Designing a minibinder for a DUF1016 N-terminal domain

This site asks one small protein to satisfy several kinds of chemistry at once. The target, a DUF1016 N-terminal domain-containing protein from Bacteroidales, presents nonpolar helical surfaces, a loop with exposed backbone groups, and glutamates bordering a greasy stretch near its C-terminus. A binder has to cover the nonpolar parts while leaving the polar groups with partners or access to water. All structures and binding changes described here are computed, not measured.

Target sequence: MTDITQIQKPEYDAILRQAVAVIDRTRAMVATTICSAIGTAHWKIGKLLHDRKVESKHGSGVINRLSYDLTHRYPQMGVSPRNLWDMKKFYERFCDSEPKLRQTVAVFPWGHILTLMRKFGKDDNAILYYAQEIKKVVADEVEAFGKELPTSF

Starting binder sequence: SQEVADDVFSVLLGAQNGEVSQEEYERFVREQLRKATSSEDKAKLNIALVYVRFVFRRRRERQ

In silico complex, binder last:
Amino acid sequence: MTDITQIQKPEYDAILRQAVAVIDRTRAMVATTICSAIGTAHWKIGKLLHDRKVESKHGSGVINRLSYDLTHRYPQMGVSPRNLWDMKKFYERFCDSEPKLRQTVAVFPWGHILTLMRKFGKDDNAILYYAQEIKKVVADEVEAFGKELPTSF
Amino acid sequence: SQEVADDVFSVLLGAQNGEVSQEEYERFVREQLRKATSSEDKAKLNIALVYVRFVFRRRRERQ
């Protein structure tokens, strides 16, 4: 007498593999969505600060006040004056770059963005090259994060 | 709830900004987990906890 798993073992194994693949792809899509939203937030905050001419109009006073108000509303967000200033510089550095570079950099994790700006400043050719290498690292990080997401919600 | 969604997003962004300790983020998320009543809110908070652990582990590995 065979149980149900032995009766259809080759077909069942294919079904199991495909079900696992669907779950893994779904977790990867969730991880990608989360990482993209977070990476885009730094760009959008920087754009806001740039468009409103915050630093050039009133210097560090407005950024300090914004940091204070945001920290009281969102204590965990980590929006120090230095970090807000860096977001503004991030947008300003890349807003006029080639569209592909802009779109790629805008969704990078913050640590990678800060490293690019610190190491390569205004050297667009170097940034173009290393952004493509960072894109590969980011893809691997997103995949690894997806594998850590819970399978039961 | 919109309040949980906002808390989750601020923790996710904050973990990337790295200006607060991993322990403080995890303590905050666990406190929100104790208060959460819906399975949807609990799922969002668990994702935030996993993300915090992931980000800080990767940061340590890169040093």
């Amino acid at each position: 007498m065979t149980d149900i798993t032995q009766i259809q073992k080759p077909e069942y194994d294919a079904i199991l593999r495909q079900a696992v693949a669907v779950i893994d792809r779904t977790r990867a899509m969730v991880a990608t969505t989360i990482c993209s939203a977070i990476g885009t937030a730094h760009w959008k905050i920087g754009k806001l600060l740039h468009d409103r001419k915050v630093e050039s109009k009133h210097g560090s006073g407005v950024i300090n006040r914004l940091s204070y108000d945001l920290t009281h509303r969102y204590p965990q967000m980590g929006v120090s004056p230095r970090n807000l200033w860096d977001m503004k510089k991030f947008y300003e550095r890349f807003c006029d770059s080639e569209p592909k570079l802009r779109q790629t950099v805008a969704v990078f994790p913050w640590g990678h963005i800060l490293t690019l700006m610190r190491k390569f400043g205004k050297d667009d050719n170097a940034i173009l090259y290393y952004a493509q290498e960072i894109k590969k690292v980011v893809a691997d990080e997103v995949e690894a994060f997806g594998k850590e997401l819970p399978t039961s919600f | 709830s919109q309040e949980v969604a906002d808390d989750v997003f601020s923790v996710l962004l904050g973990a990337q900004n790295g200006e607060v300790s991993q322990e403080e983020y995890e303590r905050f998320v666990r406190e929100q987990l104790r208060k959460a009543t819906s399975s949807e809110d609990k799922a969002k908070l668990n994702i935030a906890l996993v993300y915090v652990r992931f980000v800080f582990r990767r940061r340590r590995e890169r040093q």

The starting binder has three helices. Helix 1 lays Phe9, Leu12 and Leu13 against a target surface that includes Ile38, Ala41, His42 and Met77. Binder Asn17 and Glu19 make hydrogen bonds along the target's Met77 to Asn83 segment, and helix 2 touches target Gln76. Helix 3 covers target Phe145 and Leu149 and forms salt bridges with Glu141 and Glu148. Each variant is made from the current lead, initially this design, and compared with it. Mutations always refer to the binder.

Val20→Lys, in the loop after helix 1, ranks better. The valine has no steady contact with the target, whereas the lysine hydrogen-bonds to the backbone of target Pro75. A long, flexible donor can reach a carbonyl that valine can neither reach nor pair with, and this probably outweighs the packing lost at binder Ser10 and Glu19. The variant becomes the current lead.

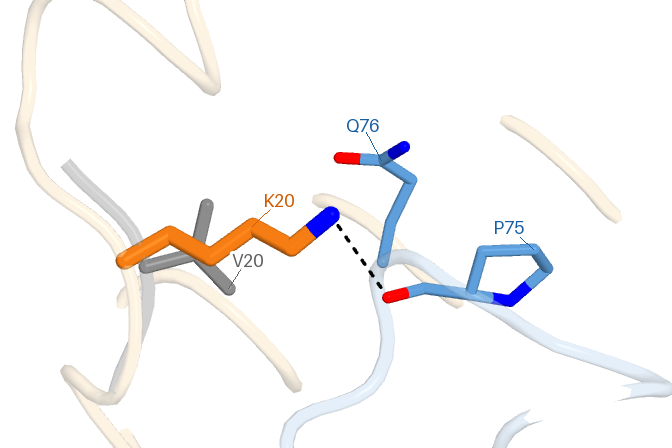
Val20→Lys beside target Pro75 and Gln76, with the old side chain in gray, the new one in orange and target residues in blue. Only one of the repeated predictions is pictured each time, with dashes for its possible hydrogen bonds; a bond that most other predictions lack is treated as absent in the text.

Phe9→Glu/Asn17→Phe/Glu19→Lys ranks far worse, and the model cannot place the binder with confidence. In the lead, Phe9 rests on target Ala41, Asn17 hydrogen-bonds to His42 and the backbone of Met77 and Gly78, and Glu19 bonds to Ser80 and Asn83. The variant puts a charge on a nonpolar surface, replaces a polar amide with a ring, and reverses the charge of a hydrogen-bond acceptor. Any of these could be responsible.

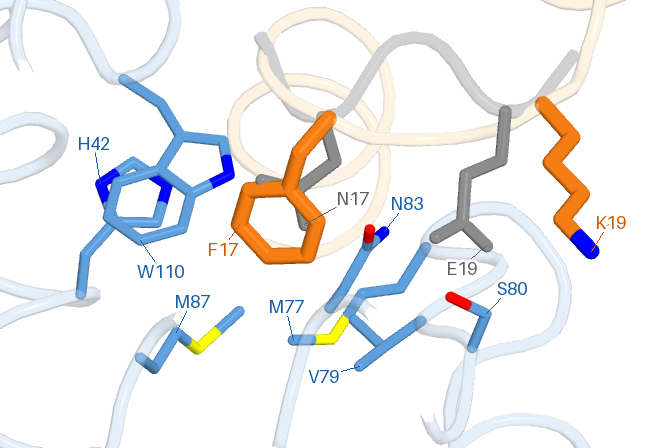
Asn17→Phe and Glu19→Lys, with target residues including His42, Met77, Ser80 and Asn83.

With Asp6→Glu/Val50→Thr, predicted affinity rises. Position 6 in helix 1 has no lasting target contact before or after, and Thr50 in helix 3 sits against target Phe145 and Glu148 just as valine does. Binder Leu13 also gains contact with target Ala41. Threonine may suit a spot between a ring and a carboxylate, and glutamate generally favors helices more than aspartate, but the contacts do not establish either explanation. Both mutations are carried forward.

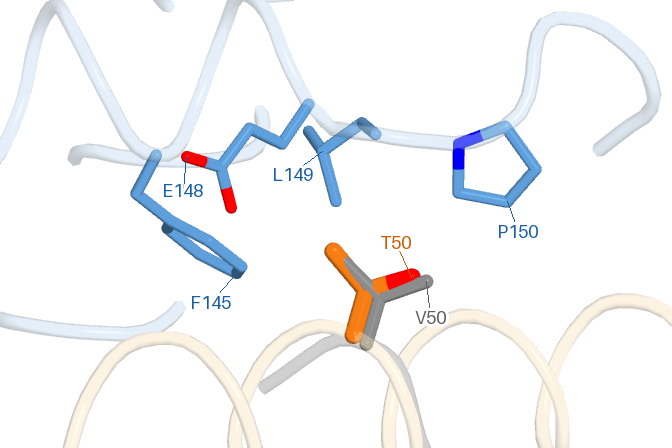
Val50→Thr with target Phe145, Glu148, Leu149 and Pro150.

The modelled interface deteriorates with Arg57→Glu. This helix 3 arginine forms a salt bridge with target Glu148, and its replacement puts two negative charges close together. Binder Tyr51 and Phe54 also lose contact with target Ile38 and Ala144, respectively. Repulsion in place of attraction is the likely cause, and the lead keeps its arginine.

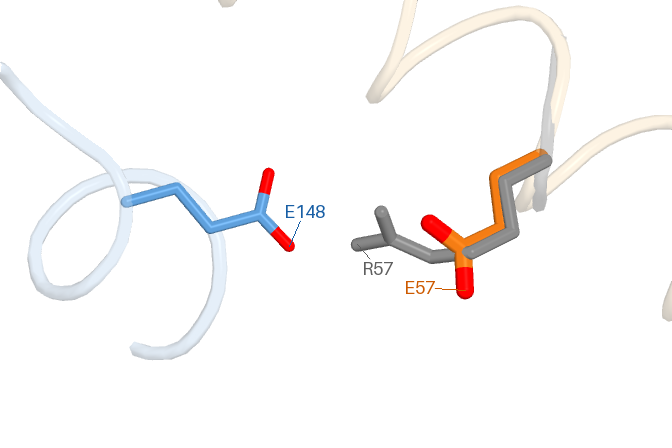
Arg57→Glu beside target Glu148.

Phe28→Tyr, in helix 2, ranks about the same. Either ring lies against target Gln76, and the added hydroxyl finds no target partner. Binder Lys20 gains a hydrogen bond to Gln76 while Ile47 loses contact with target Phe153. The position appears to accept either aromatic residue, and phenylalanine stays.

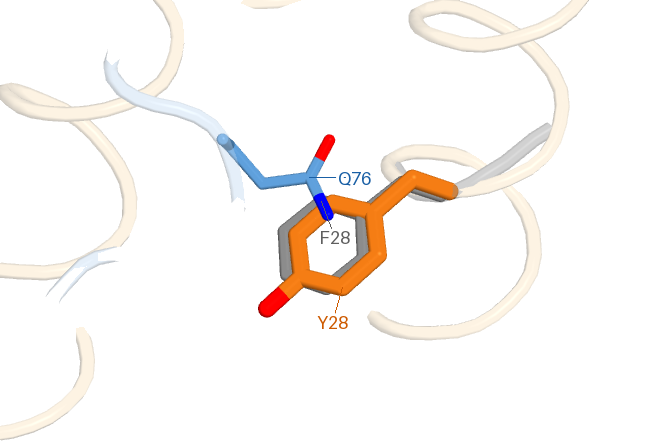
Phe28→Tyr beside target Gln76.

Glu24→Ser leaves predicted affinity essentially unchanged. Neither side chain at this helix 2 position contacts the target steadily, so the charge seems dispensable. Neighboring Tyr25 loses its hydrogen bond to the backbone of target Gln76 at no evident cost. The mutation is not adopted.

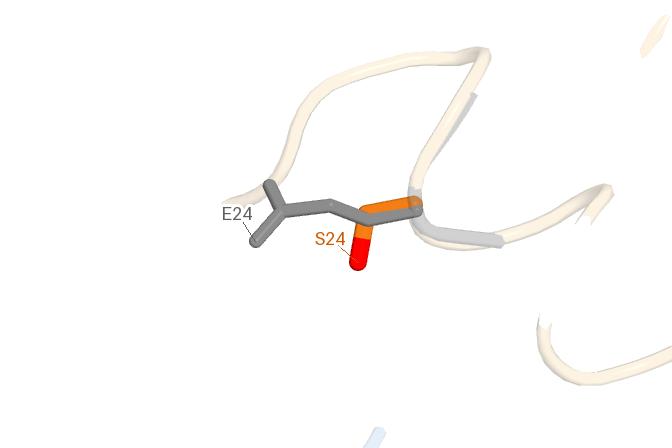
Glu24→Ser, with no target residue close enough to be drawn.

For Ser10→Ala/Tyr51→Met, predicted affinity falls. In helix 1, Ser10 only grazes the target, and alanine settles against Met77. In helix 3, Tyr51 spans target Ile34, Ile38 and Phe145, whereas methionine reaches only Phe145. Losing a broad ring that joins separate nonpolar surfaces is a plausible cause, although the two mutations are not separated here. Both are set aside.

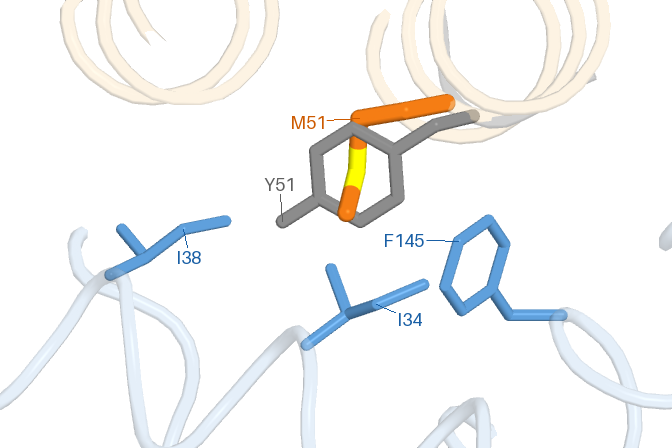
Tyr51→Met with target Ile34, Ile38 and Phe145.

Gln16→Glu/Glu19→Trp ranks worse. At the end of helix 1, Glu16 keeps the glutamine's contact with target Ile38 and its hydrogen bond to the Trp110 backbone, but trades packing on Pro109 for Trp110. Trp19 spreads over target Thr71, Met77, Gly78 and Ser80 and gives up the hydrogen bonds to Ser80 and Asn83. Binder Asn17 gains a bond to Trp110 but loses those to the Met77 and Gly78 backbone. Extra bulk seems a poor exchange for this polar network, though the new charge at 16 may contribute.

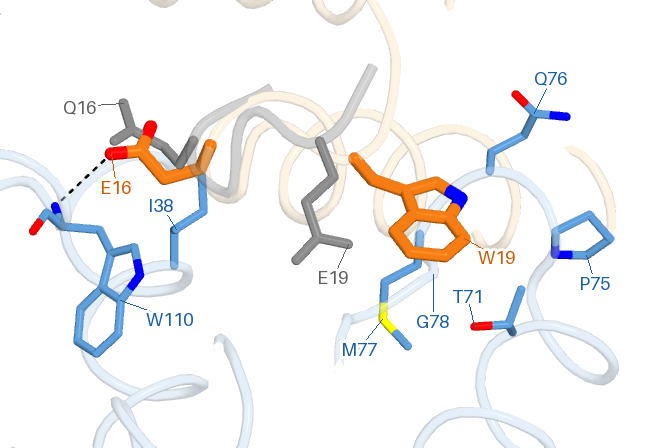
Gln16→Glu and Glu19→Trp, with target residues including Ile38, Thr71, Met77, Gly78 and Trp110.

Tyr51→Phe makes no appreciable difference to the ranking. Phenylalanine covers the same target residues as tyrosine: Ile34, Ile38 and Phe145. The hydroxyl therefore looks unnecessary, which fits the idea that the ring is what the earlier methionine variant lacks. The current lead retains tyrosine.

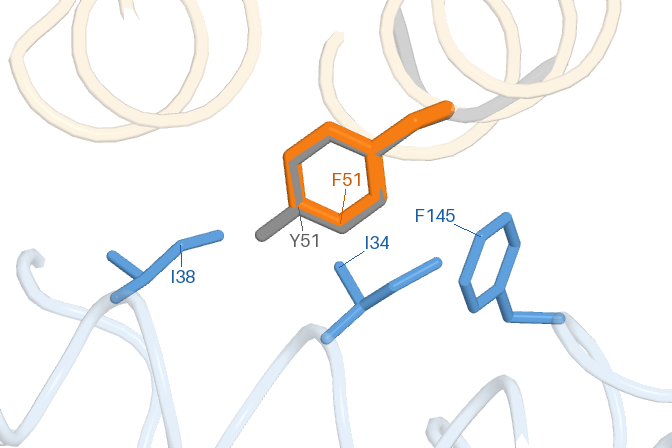
Tyr51→Phe among target Ile34, Ile38 and Phe145.

With Glu19→Asp, the modelled interface is about as good as before. The shorter acid keeps its contact with target Gly78 and its hydrogen bond to Asn83, but no longer engages Ser80. Binder Lys20 exchanges its bond to the Pro75 backbone for packing on Gln76. A carboxylate that still reaches Asn83 appears sufficient, and Glu19 remains in the lead.

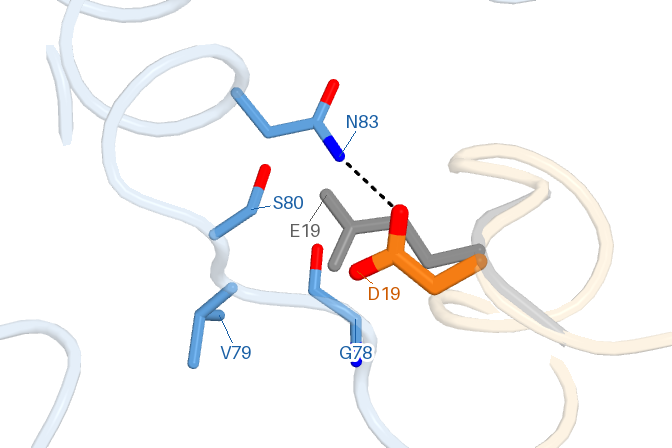
Glu19→Asp with target Gly78, Val79, Ser80 and Asn83.

Predicted affinity falls sharply with Gly14→Tyr/Glu19→Gln/Tyr25→Asn, and no reliable binding pose emerges. In the lead, Gly14 in helix 1 skims target Gln76 and Met77, so a tyrosine there may have no room. The variant also neutralizes the acid that pairs with Ser80 and Asn83, and removes the helix 2 ring that lies on Gln76. Without a dependable structure, these effects cannot be told apart.

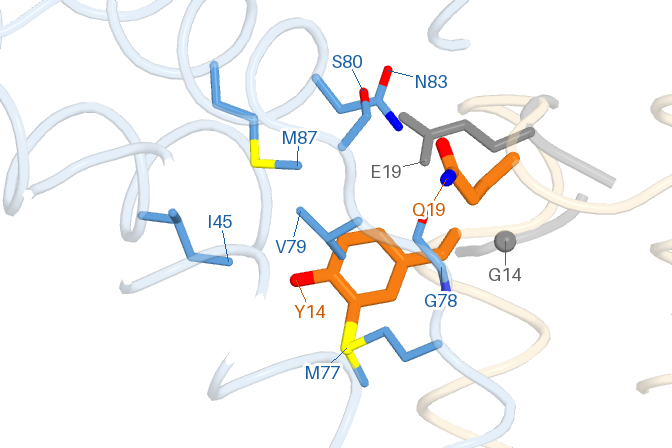
Gly14→Tyr and Glu19→Gln, with target residues including Met77, Gly78, Ser80 and Asn83.

Ser10→Pro/Glu19→Arg ranks far worse. Pro10 lies more closely against target Tyr74, Gln76 and Met77 than serine does, but proline lacks the backbone NH needed within a helix. Arg19 touches Ser80 and makes a main-chain hydrogen bond with Gly78, yet loses the glutamate's bonds to Ser80 and Asn83. Binder Asn17 again lets go of the Met77 and Gly78 backbone. A distorted helix, a disrupted polar network or both could explain the drop.

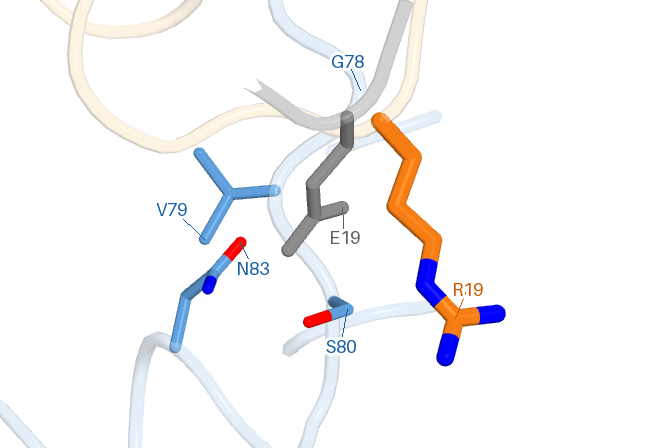
Glu19→Arg with target Gly78, Val79, Ser80 and Asn83.

Under Val11→Ala/Leu13→Ala, the modelled interface deteriorates greatly. Both mutations shorten helix 1 side chains. Ala11 hardly reaches target Gln76, on which valine rests, and Ala13 touches Ile38 in place of the leucine's Ala41, His42 and Met77. Binder Asn17 loses its hydrogen bond to His42. The likely problem is unfilled space, especially at 13, and new backbone bonds from binder Gly14 and Glu19 do not make up for it.

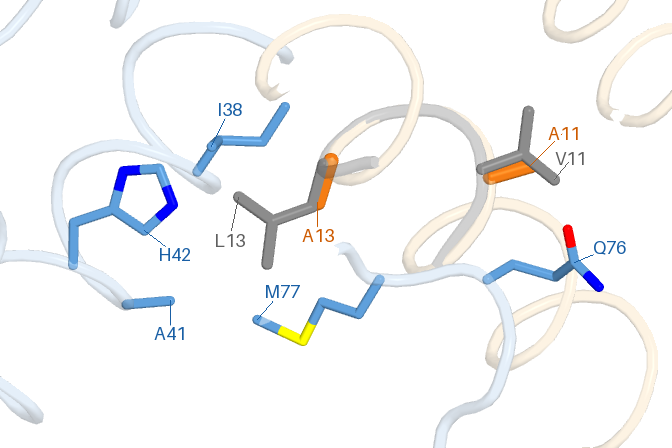
Val11→Ala and Leu13→Ala with target Ile38, Ala41, His42, Gln76 and Met77.

Gln16→Lys/Thr50→Val/Tyr51→His ranks far worse. The binder adopts a different pose, in which Lys16 has no steady partner, Val50 lies on target Tyr130, Glu133 and Ile134, and His51 hydrogen-bonds to Tyr130. Valine at 50 is compatible with the original pose in the starting design. Suspicion thus falls more on the loss of Gln16's bond to the target Trp110 backbone, or on the smaller, polar ring at 51.

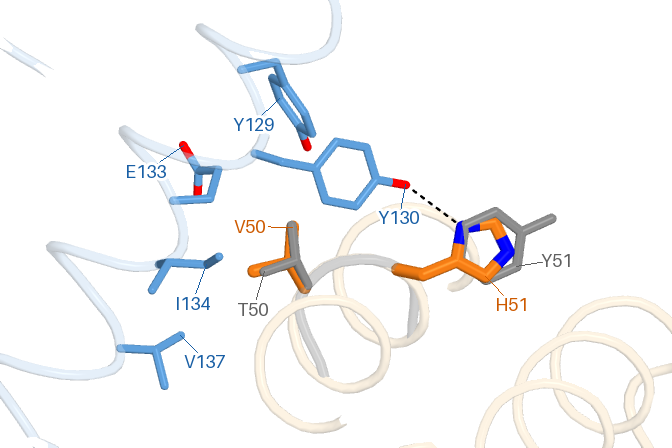
Thr50→Val and Tyr51→His, with the old binder laid onto the new pose, near target residues including Tyr130, Glu133 and Ile134.

Leu13→Glu/Phe54→Ile brings a large fall in predicted affinity. Glu13 hydrogen-bonds to target His42 and the Gly78 backbone, while binder Asn17 loses its bonds to His42 and the Met77 backbone. In helix 3, Ile54 keeps the phenylalanine's contacts with target Glu141, Ala144 and Phe145 and adds Glu148. Stripping water from a carboxylate in the leucine's largely nonpolar seat probably costs more than the new bonds return, although losing the ring at 54 may also matter.

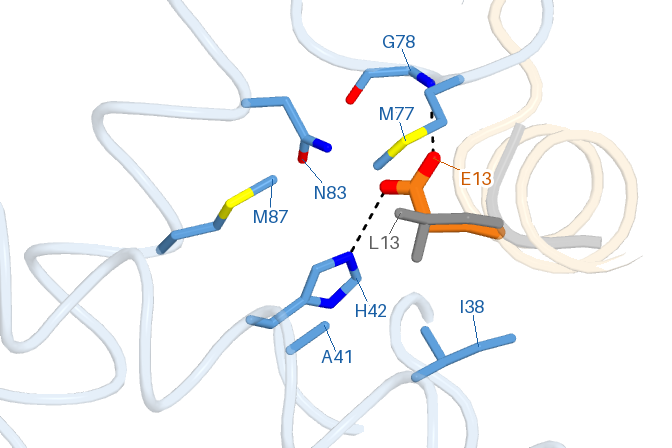
Leu13→Glu, with target residues including Ile38, Ala41, His42, Met77 and Gly78.

Phe9→Leu/Ala43→Glu/Ile47→Lys ranks worse. Leu9 only brushes target Ala37 and Ala41, which the phenylalanine covers. At the start of helix 3, Glu43 loses the alanine's contact with target Phe153, and Lys47 lies on Val30 and Leu149 where isoleucine engages Leu149, Pro150 and Phe153. Nonpolar coverage shrinks on both helices, a reasonable explanation that singles out no one mutation.

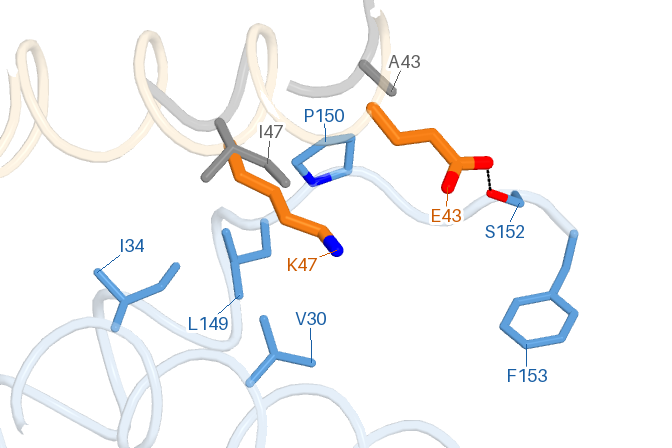
Ala43→Glu and Ile47→Lys, with target residues including Val30, Leu149, Pro150 and Phe153.

With Tyr25→Gln/Phe56→His/Arg58→Lys, the modelled interface improves. Gln25 makes only glancing contact with target Gln76, giving up the tyrosine's packing and backbone hydrogen bond. In helix 3, position 56 has no steady target contact either way, and Lys58 loses the arginine's salt bridge with target Glu141. These losses do not explain the gain. It may come from small adjustments elsewhere, as binder Glu19, Lys20 and Phe54 pick up packing on target Asn83, Gln76 and Glu148, respectively. The variant becomes the current lead.

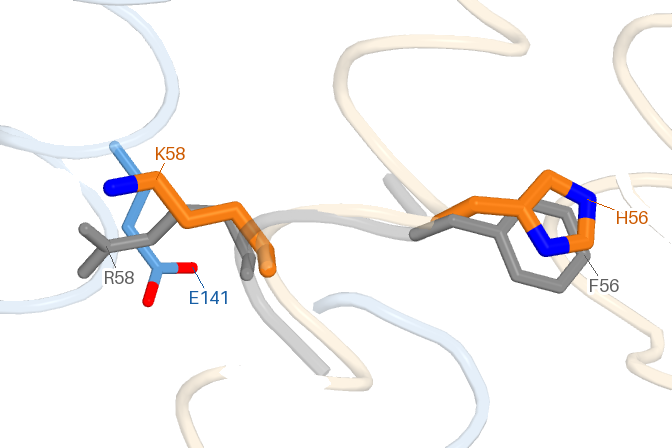
Phe56→His and Arg58→Lys, shown with target Glu141.

Predicted affinity holds about level with Leu13→Met/Glu24→Ser. Met13 keeps the leucine's contacts with target Ala41, His42 and Met77 and extends to Ile38 and Met87, while Ser24 hydrogen-bonds to Gln76, which the glutamate scarcely touches. The added contacts bring no clear benefit, but they suggest that position 13 accepts another sizable nonpolar side chain. The lead is unchanged.

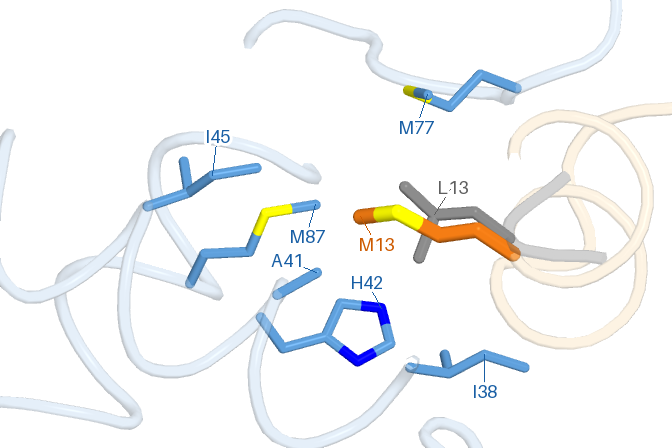
Leu13→Met, with target residues including Ile38, Ala41, His42, Met77 and Met87.

The best design overall carries Asp6→Glu/Val20→Lys/Tyr25→Gln/Val50→Thr/Phe56→His/Arg58→Lys. It ranks far better than the start, and its interface is predicted with confidence.

Final binder sequence: SQEVAEDVFSVLLGAQNGEKSQEEQERFVREQLRKATSSEDKAKLNIALTYVRFVHRKRRERQ

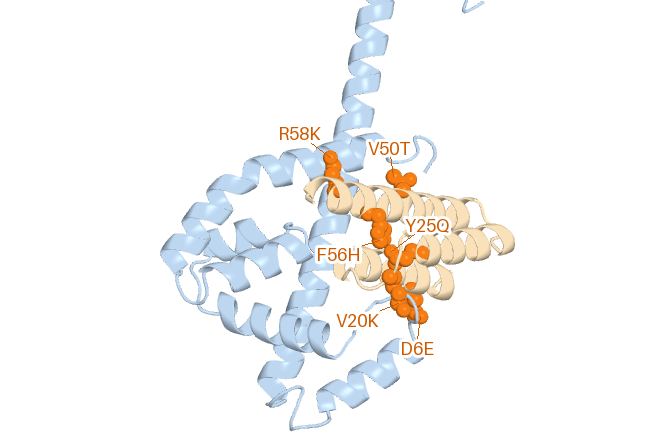
The final complex, with the target in pale blue, the binder in pale orange and the side chains that differ from the start as orange spheres.

The predictions favor broad nonpolar coverage from helices 1 and 3. That means Phe9 over target Ala37, Ile38 and Ala41, leucine or methionine at binder position 13 against His42 and Met77, and tyrosine or phenylalanine at 51 spanning Ile34, Ile38 and Phe145. Binder Ala43, Ile47, Thr50 and Phe54 cover the target's C-terminal stretch. Support for most of these choices comes from combined mutations, so their individual importance is uncertain.

Around this core, the predictions favor matched polar groups: binder Gln16 at the target Trp110 backbone, Asn17 at His42 and the Met77 and Gly78 backbone, glutamate or aspartate at 19 facing Asn83, and Lys20 reaching toward Pro75. Arg57 pairs with target Glu148, and Arg62 with Glu141. Binder positions 24 and 28 tolerate the changes tried, and neither the ring at 25 nor the salt bridge from 58 appears essential. The clearest thing to avoid is an acid at 57. The combined variants also argue against shrinking or charging the nonpolar core, placing proline at 10 or bulk at 14, and giving up the carboxylate at 19.